Scientist: The target is a histidine kinase/HSP90-like ATPase domain-containing protein from Polyangiaceae, possibly just one domain of it. The site is a mostly helical surface that mixes charged, polar and nonpolar side chains. The binder is a nanobody, and numbering runs sequentially along each chain.

Target sequence: MTTAFELQFRPSAALIQVVRRFVSDFYVGVLDDPDAVARVALATHELLENAVKYSMDGTTELSIDVEPGPEGTREIAIRLRNRAATCDIEALRGLFEEMERFPDPCAQYQVAMERGARRRTGSGLGIVRVRAEGEMRMRCSVEGDRVLIEARTQVGPRGQA

Starting nanobody: QVQLQESGGGLVQAGGSLRLSCTTSGRTSSITVLSWFRQAPGEEREFVGAIFRASSKSYYADSVKGRFTISRDNAKNTFYLQMNSLKTEDTAVYYCAARGYPDDPSELDYLDYWGQGTQVTVSS

Predicted structure:
Amino acid sequence: MTTAFELQFRPSAALIQVVRRFVSDFYVGVLDDPDAVARVALATHELLENAVKYSMDGTTELSIDVEPGPEGTREIAIRLRNRAATCDIEALRGLFEEMERFPDPCAQYQVAMERGARRRTGSGLGIVRVRAEGEMRMRCSVEGDRVLIEARTQVGPRGQA
Amino acid sequence: QVQLQESGGGLVQAGGSLRLSCTTSGRTSSITVLSWFRQAPGEEREFVGAIFRASSKSYYADSVKGRFTISRDNAKNTFYLQMNSLKTEDTAVYYCAARGYPDDPSELDYLDYWGQGTQVTVSS
């Protein structure tokens, strides 16, 4: 049985906080694994911050699907869609191209942490954290000025097996 | 809400070994990654290594790879940095740092938690 929701909203500081709370409560309600909740909530939080930062017209579409998987596992798919300016789309494409150069997400994280610690910069860390800390498989699709970011992960059954 | 306390620092001769501990308390199940950093006088803070909760994999800066190992003891809520084949350039204050998901739903920002640091001095 698939459990899912979709939201469409215009981001603001106050509204994003409400959305994040809703997402956290959703994960708690559908996942019975606190470690999985922490991991996927972190990923969703970072993706929402990106959407707020880069949305051209302020409209953001968020969907989360929790699909059944083999042997009691579940597949979580997080999708964010927004319109973005050309320069932001180009920057995003560059980031995803860099991700392809790092088949091991934690190697990319190591490089990012070394860079940030030395310079005290946080630029680009959100997507890197989603990939490594969230254990997310990431992809980006662009059609015109519309961007879709999809993050997927598998969580195991709690108390089963 | 997560508290970190380093211990185990001290003076050691080059070529020697030392093990640092980072004892965690509070909402320790919320930690997603624990990292070690170091800072020598007059230098910028440098990443040493990290261990990820989800994968249990550890990763290290090139300057310490092969000599340093991070491990954890969940029963004691403690992370370790084992430092072998120490060099004088390893002299620094060592910090453990953690990033975790807050367990209070009203806290929407992830917080970095830092220890106070422990001095490691490697003499020639």
């Amino acid at each position: 049985m698939t459990t899912a929701f979709e939201l469409q909203f215009r981001p603001s500081a106050a509204l994003i906080q409400v959305v994040r709370r809703f997402v956290s409560d959703f994960y708690v309600g559908v996942l019975d694994d606190p470690d999985a909740v922490a991991r996927v909530a972190l990923a969703t939080h970072e993706l929402l911050e990106n959407a707020v930062k880069y949305s051209m017209d302020g409209t953001t579409e968020l969907s989360i699907d929790v699909e059944p998987g083999p042997e009691g596992t579940r597949e979580i798919a997080i999708r964010l869609r927004n319109r973005a300016a050309t320069c932001d789309i180009e920057a995003l494409r560059g980031l995803f191209e860099e991700m392809e150069r790092f088949p091991d997400p934690c190697a990319q994280y190591q490089v990012a942490m070394e860079r940030g610690a030395r310079r005290r910069t946080g630029s680009g860390l959100g997507i890197v954290r989603v990939r490594a800390e969230g254990e997310m498989r990431m992809r980006c699709s662009v059609e015109g000025d519309r961007v879709l970011i999809e993050a997927r992960t598998q969580v195991g059954p709690r108390g089963q097996a | 809400q997560v508290q970190l306390q380093e211990s185990g620092g001290g003076l050691v001769q080059a070529g020697g070994s030392l093990r640092l501990s980072c004892t965690t308390s509070g909402r320790t199940s919320s930690i997603t990654v624990l990292s070690w950093f170091r800072q020598a006088p007059g230098e910028e803070r440098e990443f040493v290594g990290a261990i990820f909760r989800a994968s249990s994999k550890s990763y290290y800066a090139d300057s310490v790879k092969g000599r340093f190992t991070i491990s954890r003891d969940n029963a004691k809520n403690t992370f370790y940095l084992q430092m072998n084949s120490l060099k004088t350039e390893d002299t620094a204050v060592y910090y453990c740092a953690a990033r975790g998901y807050p367990d209070d739903p009203s806290e929407l920002d992830y917080l970095d938690y830092w220890g106070q640091g422990t001095q490691v001095t490697v003499s020639s």

Colleague: Every structure and binding effect here is computed, not measured. Each variant is compared with its parent, the best design up to that point.

Scientist: What does Y to A at position 101, in the binder's CDR3 loop, do?

Colleague: Predicted binding is about the same. The change trades an aromatic ring for a methyl group, but neither version has a reliable placement on the target, so the ring's role can't be judged.

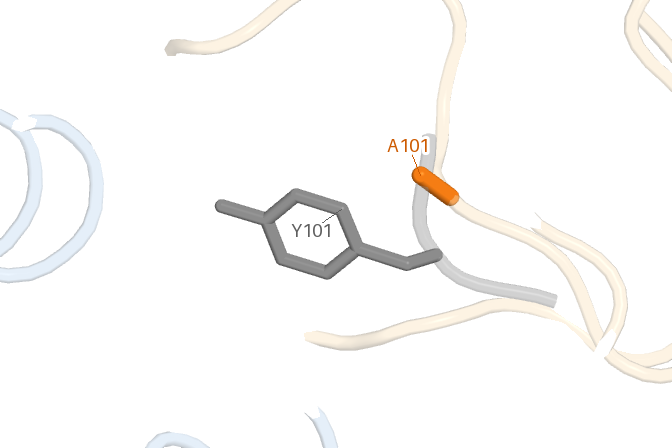
Y to A at position 101, with the parent overlaid on the variant's pose; close-ups show old side chains in gray, new ones in orange and target residues in blue, though none is near enough here. Each close-up shows one of several predicted models, with close polar atoms joined by dashes; the description keeps to bonds found in a majority of the models.

Scientist: And Y to P at position 101 with P to D at position 105, both in CDR3?

Colleague: The model finds binding about as likely as before. Proline restricts the backbone, so moving it could reshape the loop, but neither P101 nor D105 keeps a consistent contact with the target.

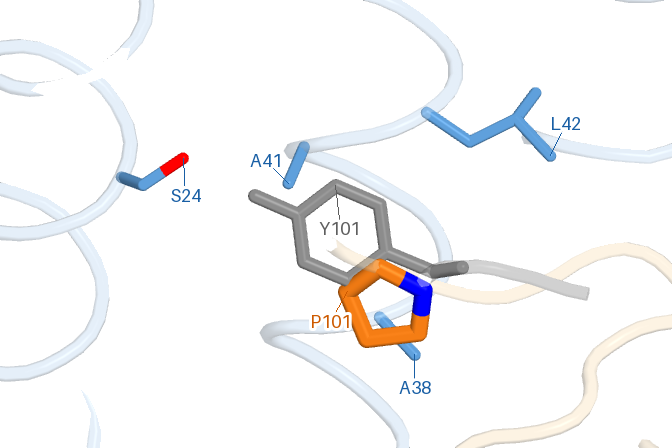
Y to P at position 101, with target S24, A38, A41 and L42.

Scientist: How about P to Q at position 105 and D to T at position 112?

Colleague: Predicted binding hardly moves. CDR3 loses a rigid residue and a negative charge, and where the nanobody sits remains uncertain.

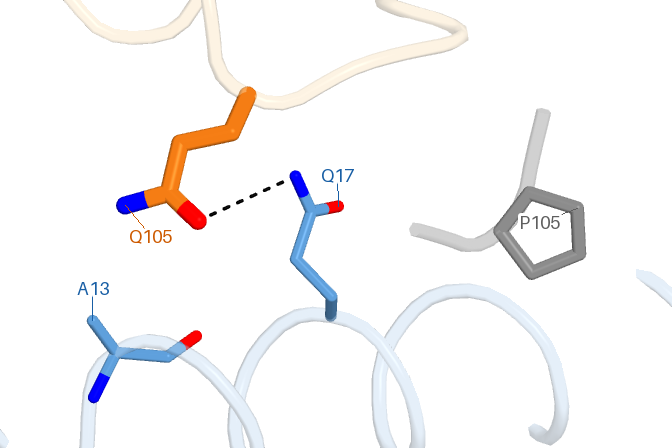
P to Q at position 105, with target A13 and Q17 and the parent overlaid on the variant's pose.

Scientist: What about P to E at position 105 alone?

Colleague: It comes out level with the parent. A flexible, acidic side chain here still leaves the model without a dependable pose.

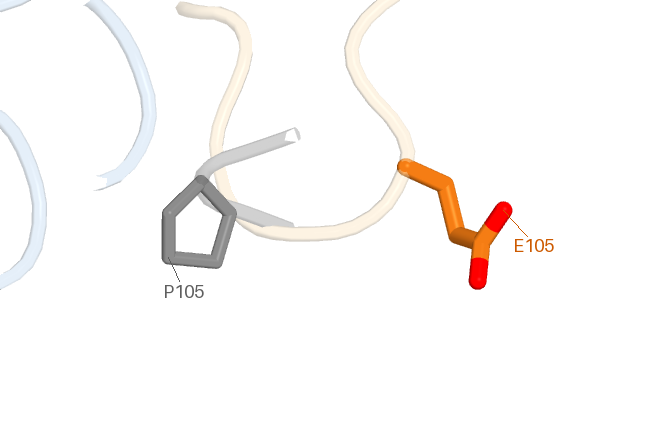
P to E at position 105, with the parent overlaid on the variant's pose and no target residue near enough to draw.

Scientist: In CDR2, what follows from F to T at position 52 and Y to L at position 59?

Colleague: There is no real difference in predicted binding. Both aromatic residues become smaller. T52 only grazes target A132, while L59 rests against target C106, Y109 and Q110. The parent has no reliable contacts to compare with these, and the changes are not kept.

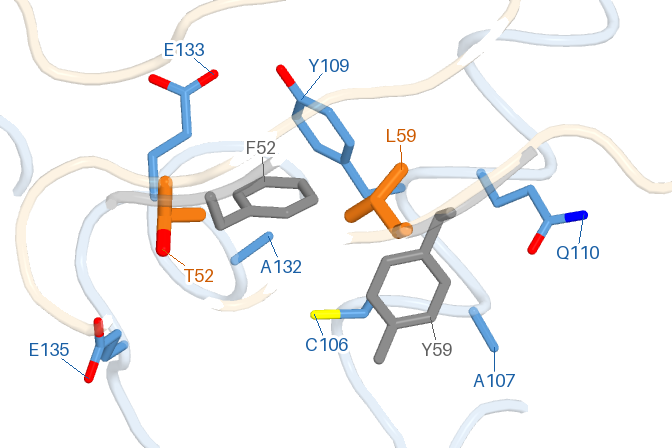
Y to L at position 59 and F to T at position 52, with target C106, Y109, Q110 and A132.

Scientist: Back in CDR3, what about D to S at position 109?

Colleague: By the model, it is no more or less likely to bind. Replacing the acid with a small neutral side chain leaves the pose unresolved.

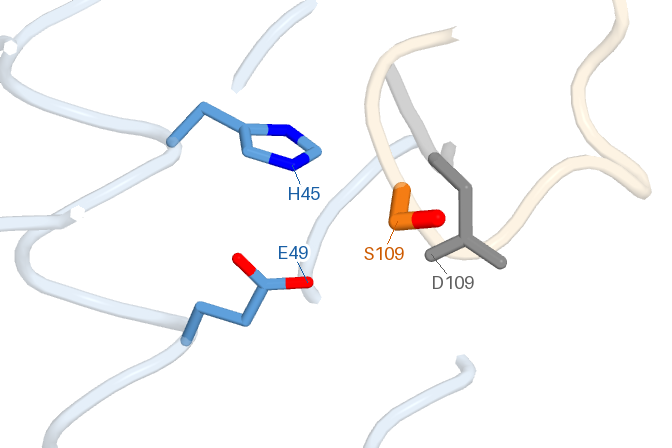
D to S at position 109, with target H45 and E49 and the parent overlaid on the variant's pose.

Scientist: And D to Y at position 112?

Colleague: The prediction stays about where it is. Tyrosine offers more surface to bury than aspartate, but no trustworthy interface emerges with either.

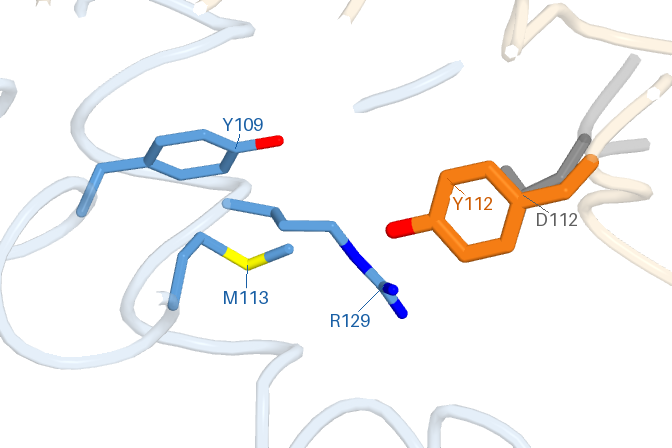
D to Y at position 112, with target Y109, M113 and R129.

Scientist: What does P to D at position 105 do by itself?

Colleague: Predicted binding is essentially unchanged. D105 brushes target Q17, and so light a contact probably adds little.

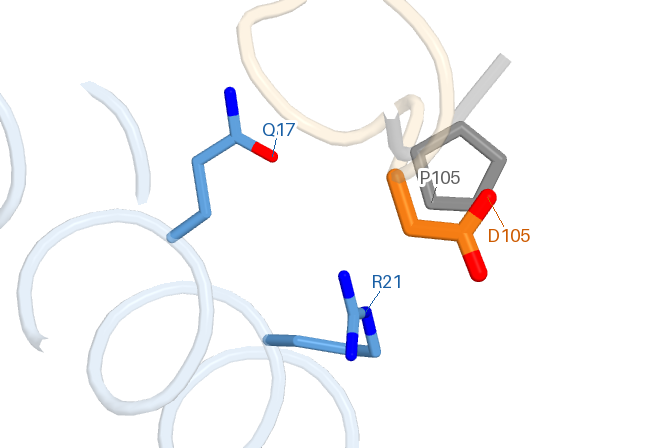
P to D at position 105, with target Q17 and R21 and the parent overlaid on the variant's pose.

Scientist: And Y to L at position 110, also in CDR3?

Colleague: That is a tie, so the starting design remains the parent. Leucine keeps nonpolar bulk without the ring or hydroxyl, and makes only glancing contact with target H45 and E46.

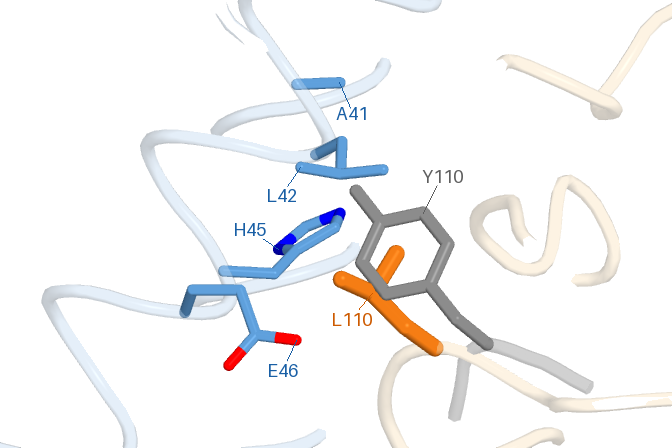
Y to L at position 110, with target A41, L42, H45 and E46.

Scientist: What about V to A at position 33, in CDR1, with S to R at position 106, in CDR3?

Colleague: Predicted binding is stronger, and this variant becomes the parent. Where the starting design has no settled pose, A33 now sits against target E133 and R106 lightly meets target Q17. The smaller alanine may let CDR1 approach the helix more closely, and arginine reaches farther than serine. Neither change appears alone, so the credit can't be divided.

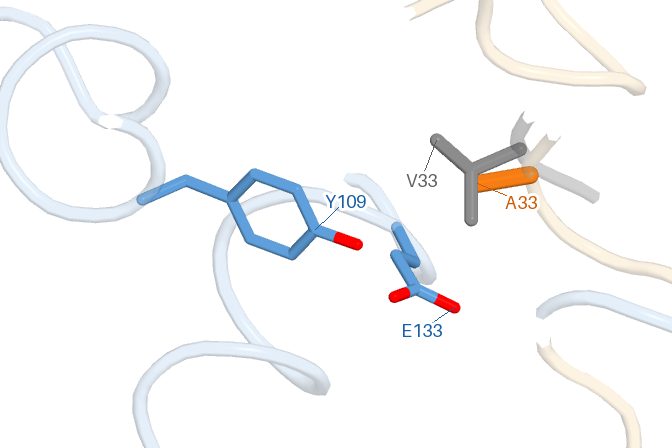
V to A at position 33, with target Y109 and E133.

Scientist: On that parent, what do A to V at position 54, in CDR2, and G to E at position 100, in CDR3, do?

Colleague: The variant is less likely to bind, by the model. In the parent, A54 lies against target D35 and R39, and G100 just reaches target R129. With both enlarged, the pose becomes unreliable, even though glutamate could in principle pair with that arginine. Crowding or the loss of glycine's flexibility may be the cause, and either change could be responsible.

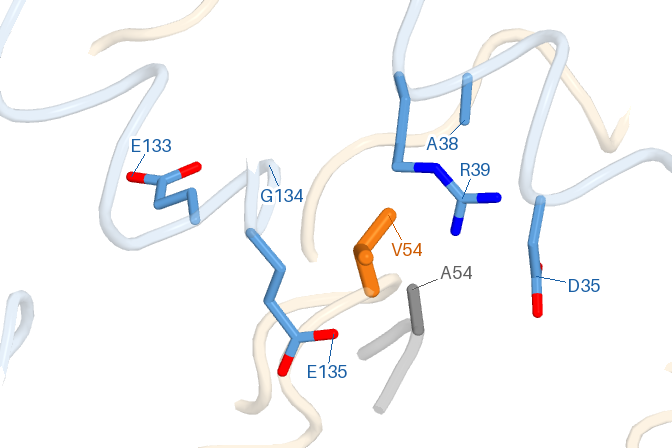
A to V at position 54, with target D35, A38, R39 and E135.

Scientist: How does Y to F at position 101 fare?

Colleague: About as well as the parent. Y101 contacts target A41, and F101 extends that to target L42 and H45. The hydroxyl seems dispensable on this largely nonpolar patch, but the wider contact brings no predicted gain, so tyrosine stays.

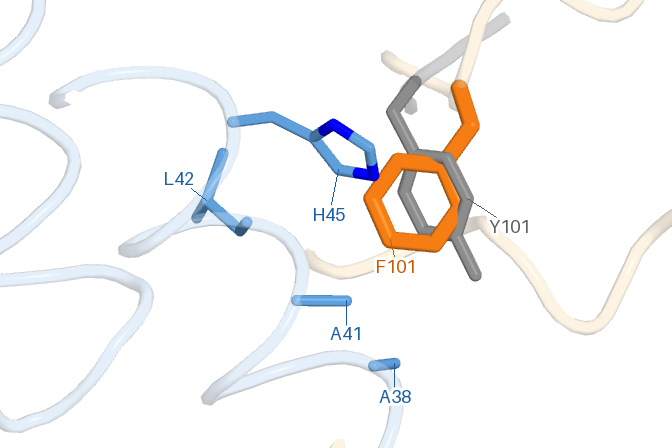
Y to F at position 101, with target A38, A41, L42 and H45.

Scientist: And D to E at position 112?

Colleague: Predicted binding holds steady. D112 skims target T121 and G122, whereas the longer E112 finds no lasting partner. Binder Y110 also loses contact with target L42 and H45, which suggests that these contacts are not essential.

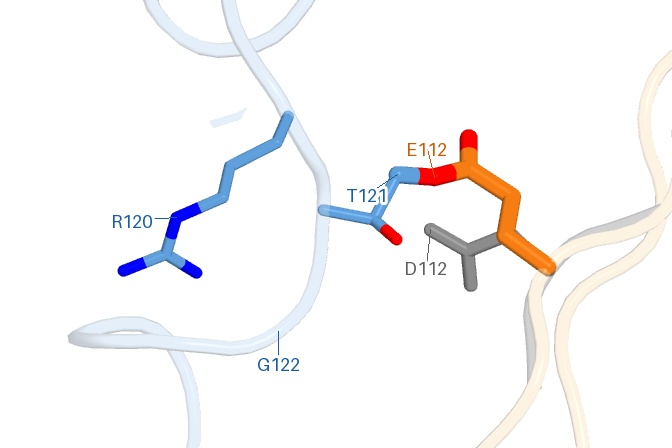
D to E at position 112, with target R120, T121 and G122.

Scientist: What about Y to E at position 59 with D to Y at position 109?

Colleague: The model sees little net difference. Binder Y59 lies on target C106, Y109 and Q110; E59 keeps only C106 and brings its negative charge near target D104. At binder position 109, tyrosine reaches target H45, where aspartate has no regular partner.

Elsewhere, binder D112 gains a salt bridge to target R129, but CDR2 loosens: R53 leaves target A38, A54 leaves target D35, and S55 loses its hydrogen bond to target E135. Gains and losses may cancel, and neither change is kept.

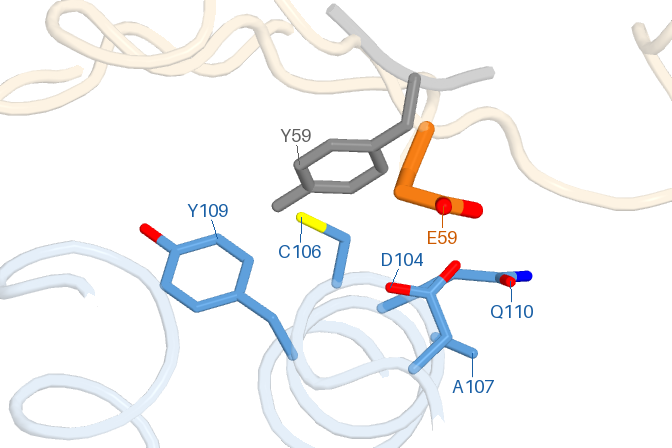
Y to E at position 59, with target D104, C106, Y109 and Q110.

Scientist: What happens with R to M at position 99, in CDR3?

Colleague: Predicted binding is far weaker. R99 lies against target M113 and R129, despite sharing R129's positive charge. Methionine would remove that apparent repulsion while keeping a long side chain, yet the model can no longer place the nanobody reliably. The contacts don't explain this; perhaps arginine helps hold the acidic CDR3 in shape.

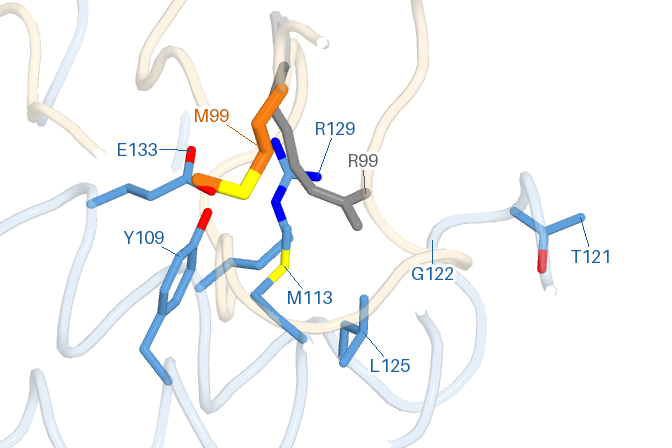
R to M at position 99, with the variant overlaid on the parent's pose beside target M113, R129 and E133.

Scientist: And Y to V at position 59?

Colleague: This variant is far more likely to bind, by the model, and becomes the parent. V59 touches the same target residues as tyrosine does: C106, Y109 and Q110. The gains are in the neighboring framework, where the backbone of Y60 hydrogen-bonds to target Q110, D62 also bonds to Q110, and A61 settles on target E114. Meanwhile, binder F47 leaves target Q110, F52 leaves target C106, and A54 leaves target D35.

A compact nonpolar residue plausibly lets this stretch draw closer to the helix while still covering the patch. Leucine and glutamate bring no such gain, but both are longer and come with another change, and leucine appears on a different parent.

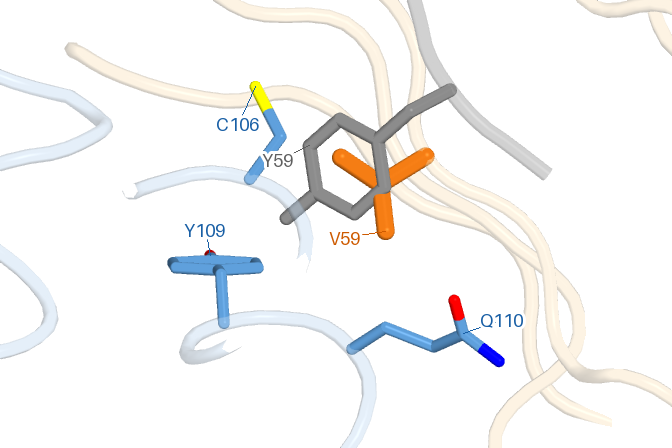
Y to V at position 59, with target C106, Y109 and Q110.

Scientist: With V59 in place, what about Y to F at position 101 plus Y to L at position 110?

Colleague: Predicted binding is much the same. The ring at 101 keeps target A41 and H45 and exchanges A38 for L42. Position 110 shifts from target R129 to H45, and binder L108 gains a backbone hydrogen bond to H45. This looks like an even trade, and both tyrosines stay.

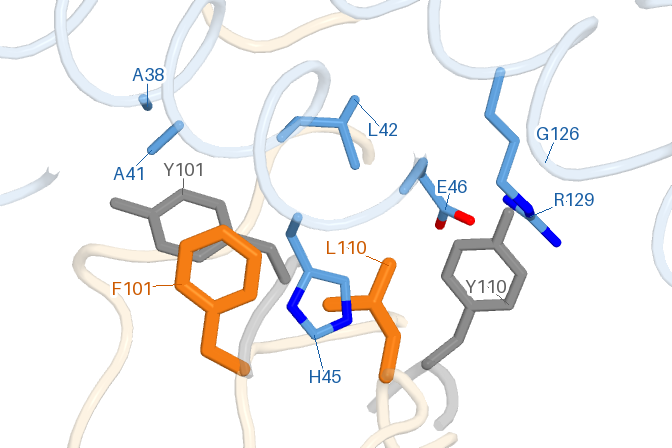
Y to F at position 101 and Y to L at position 110, with target A38, A41, L42, H45 and R129.

Scientist: And R to N at position 99 plus Y to L at position 110?

Colleague: Binding is predicted to be much weaker. In the parent, R99 and Y110 both lean on target R129; the variant has no dependable pose. Position 99 is the likelier cause, since leucine at 110 is tolerated in other variants and methionine at 99 is harmful alone. Still, the asparagine change is never isolated.

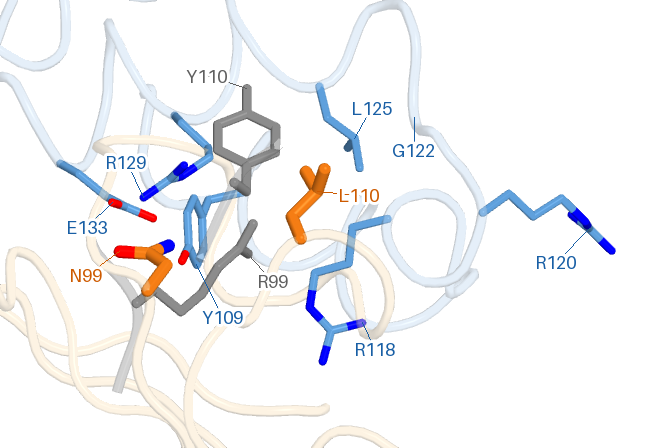
R to N at position 99 and Y to L at position 110, with the variant overlaid on the parent's pose beside target L125, R129 and E133.

Scientist: Which design is best overall?

Colleague: The one carrying V to A at position 33, Y to V at position 59 and S to R at position 106. Its predicted binding is far stronger than the starting design's, and its interface is modelled with confidence.

Final nanobody: QVQLQESGGGLVQAGGSLRLSCTTSGRTSSITALSWFRQAPGEEREFVGAIFRASSKSVYADSVKGRFTISRDNAKNTFYLQMNSLKTEDTAVYYCAARGYPDDPRELDYLDYWGQGTQVTVSS

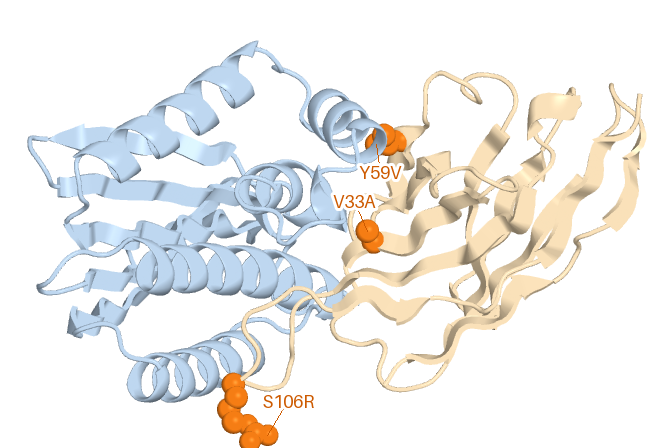
The final complex, with the target pale blue, the binder pale orange and the changed side chains A33, V59 and R106 as orange spheres.

Scientist: So what does this target want from a binder?

Colleague: The predictions favor compact, nonpolar valine at binder position 59, against target C106, Y109 and Q110. The framework shares that helix: Y60, D62 and K65 hydrogen-bond to target Q110, and F47 covers target M113 and E114. They also favor small A33, against target E133, together with long R106, against target Q17.

In the modelled interface, binder T32 hydrogen-bonds to target R129 and E133, and R53 forms a salt bridge with target D35, though no variant tests either. Binder F52 lies on target Y109, A132 and E133. Either tyrosine or phenylalanine suits binder position 101, beside target A41 and H45, and position 110 tolerates leucine.

The predictions favor keeping arginine at 99, despite the like charge nearby, and avoiding the combination of larger residues tried at 54 and 100. The changes at binder positions 105, 109 and 112 offer no predicted benefit, even where they add a contact.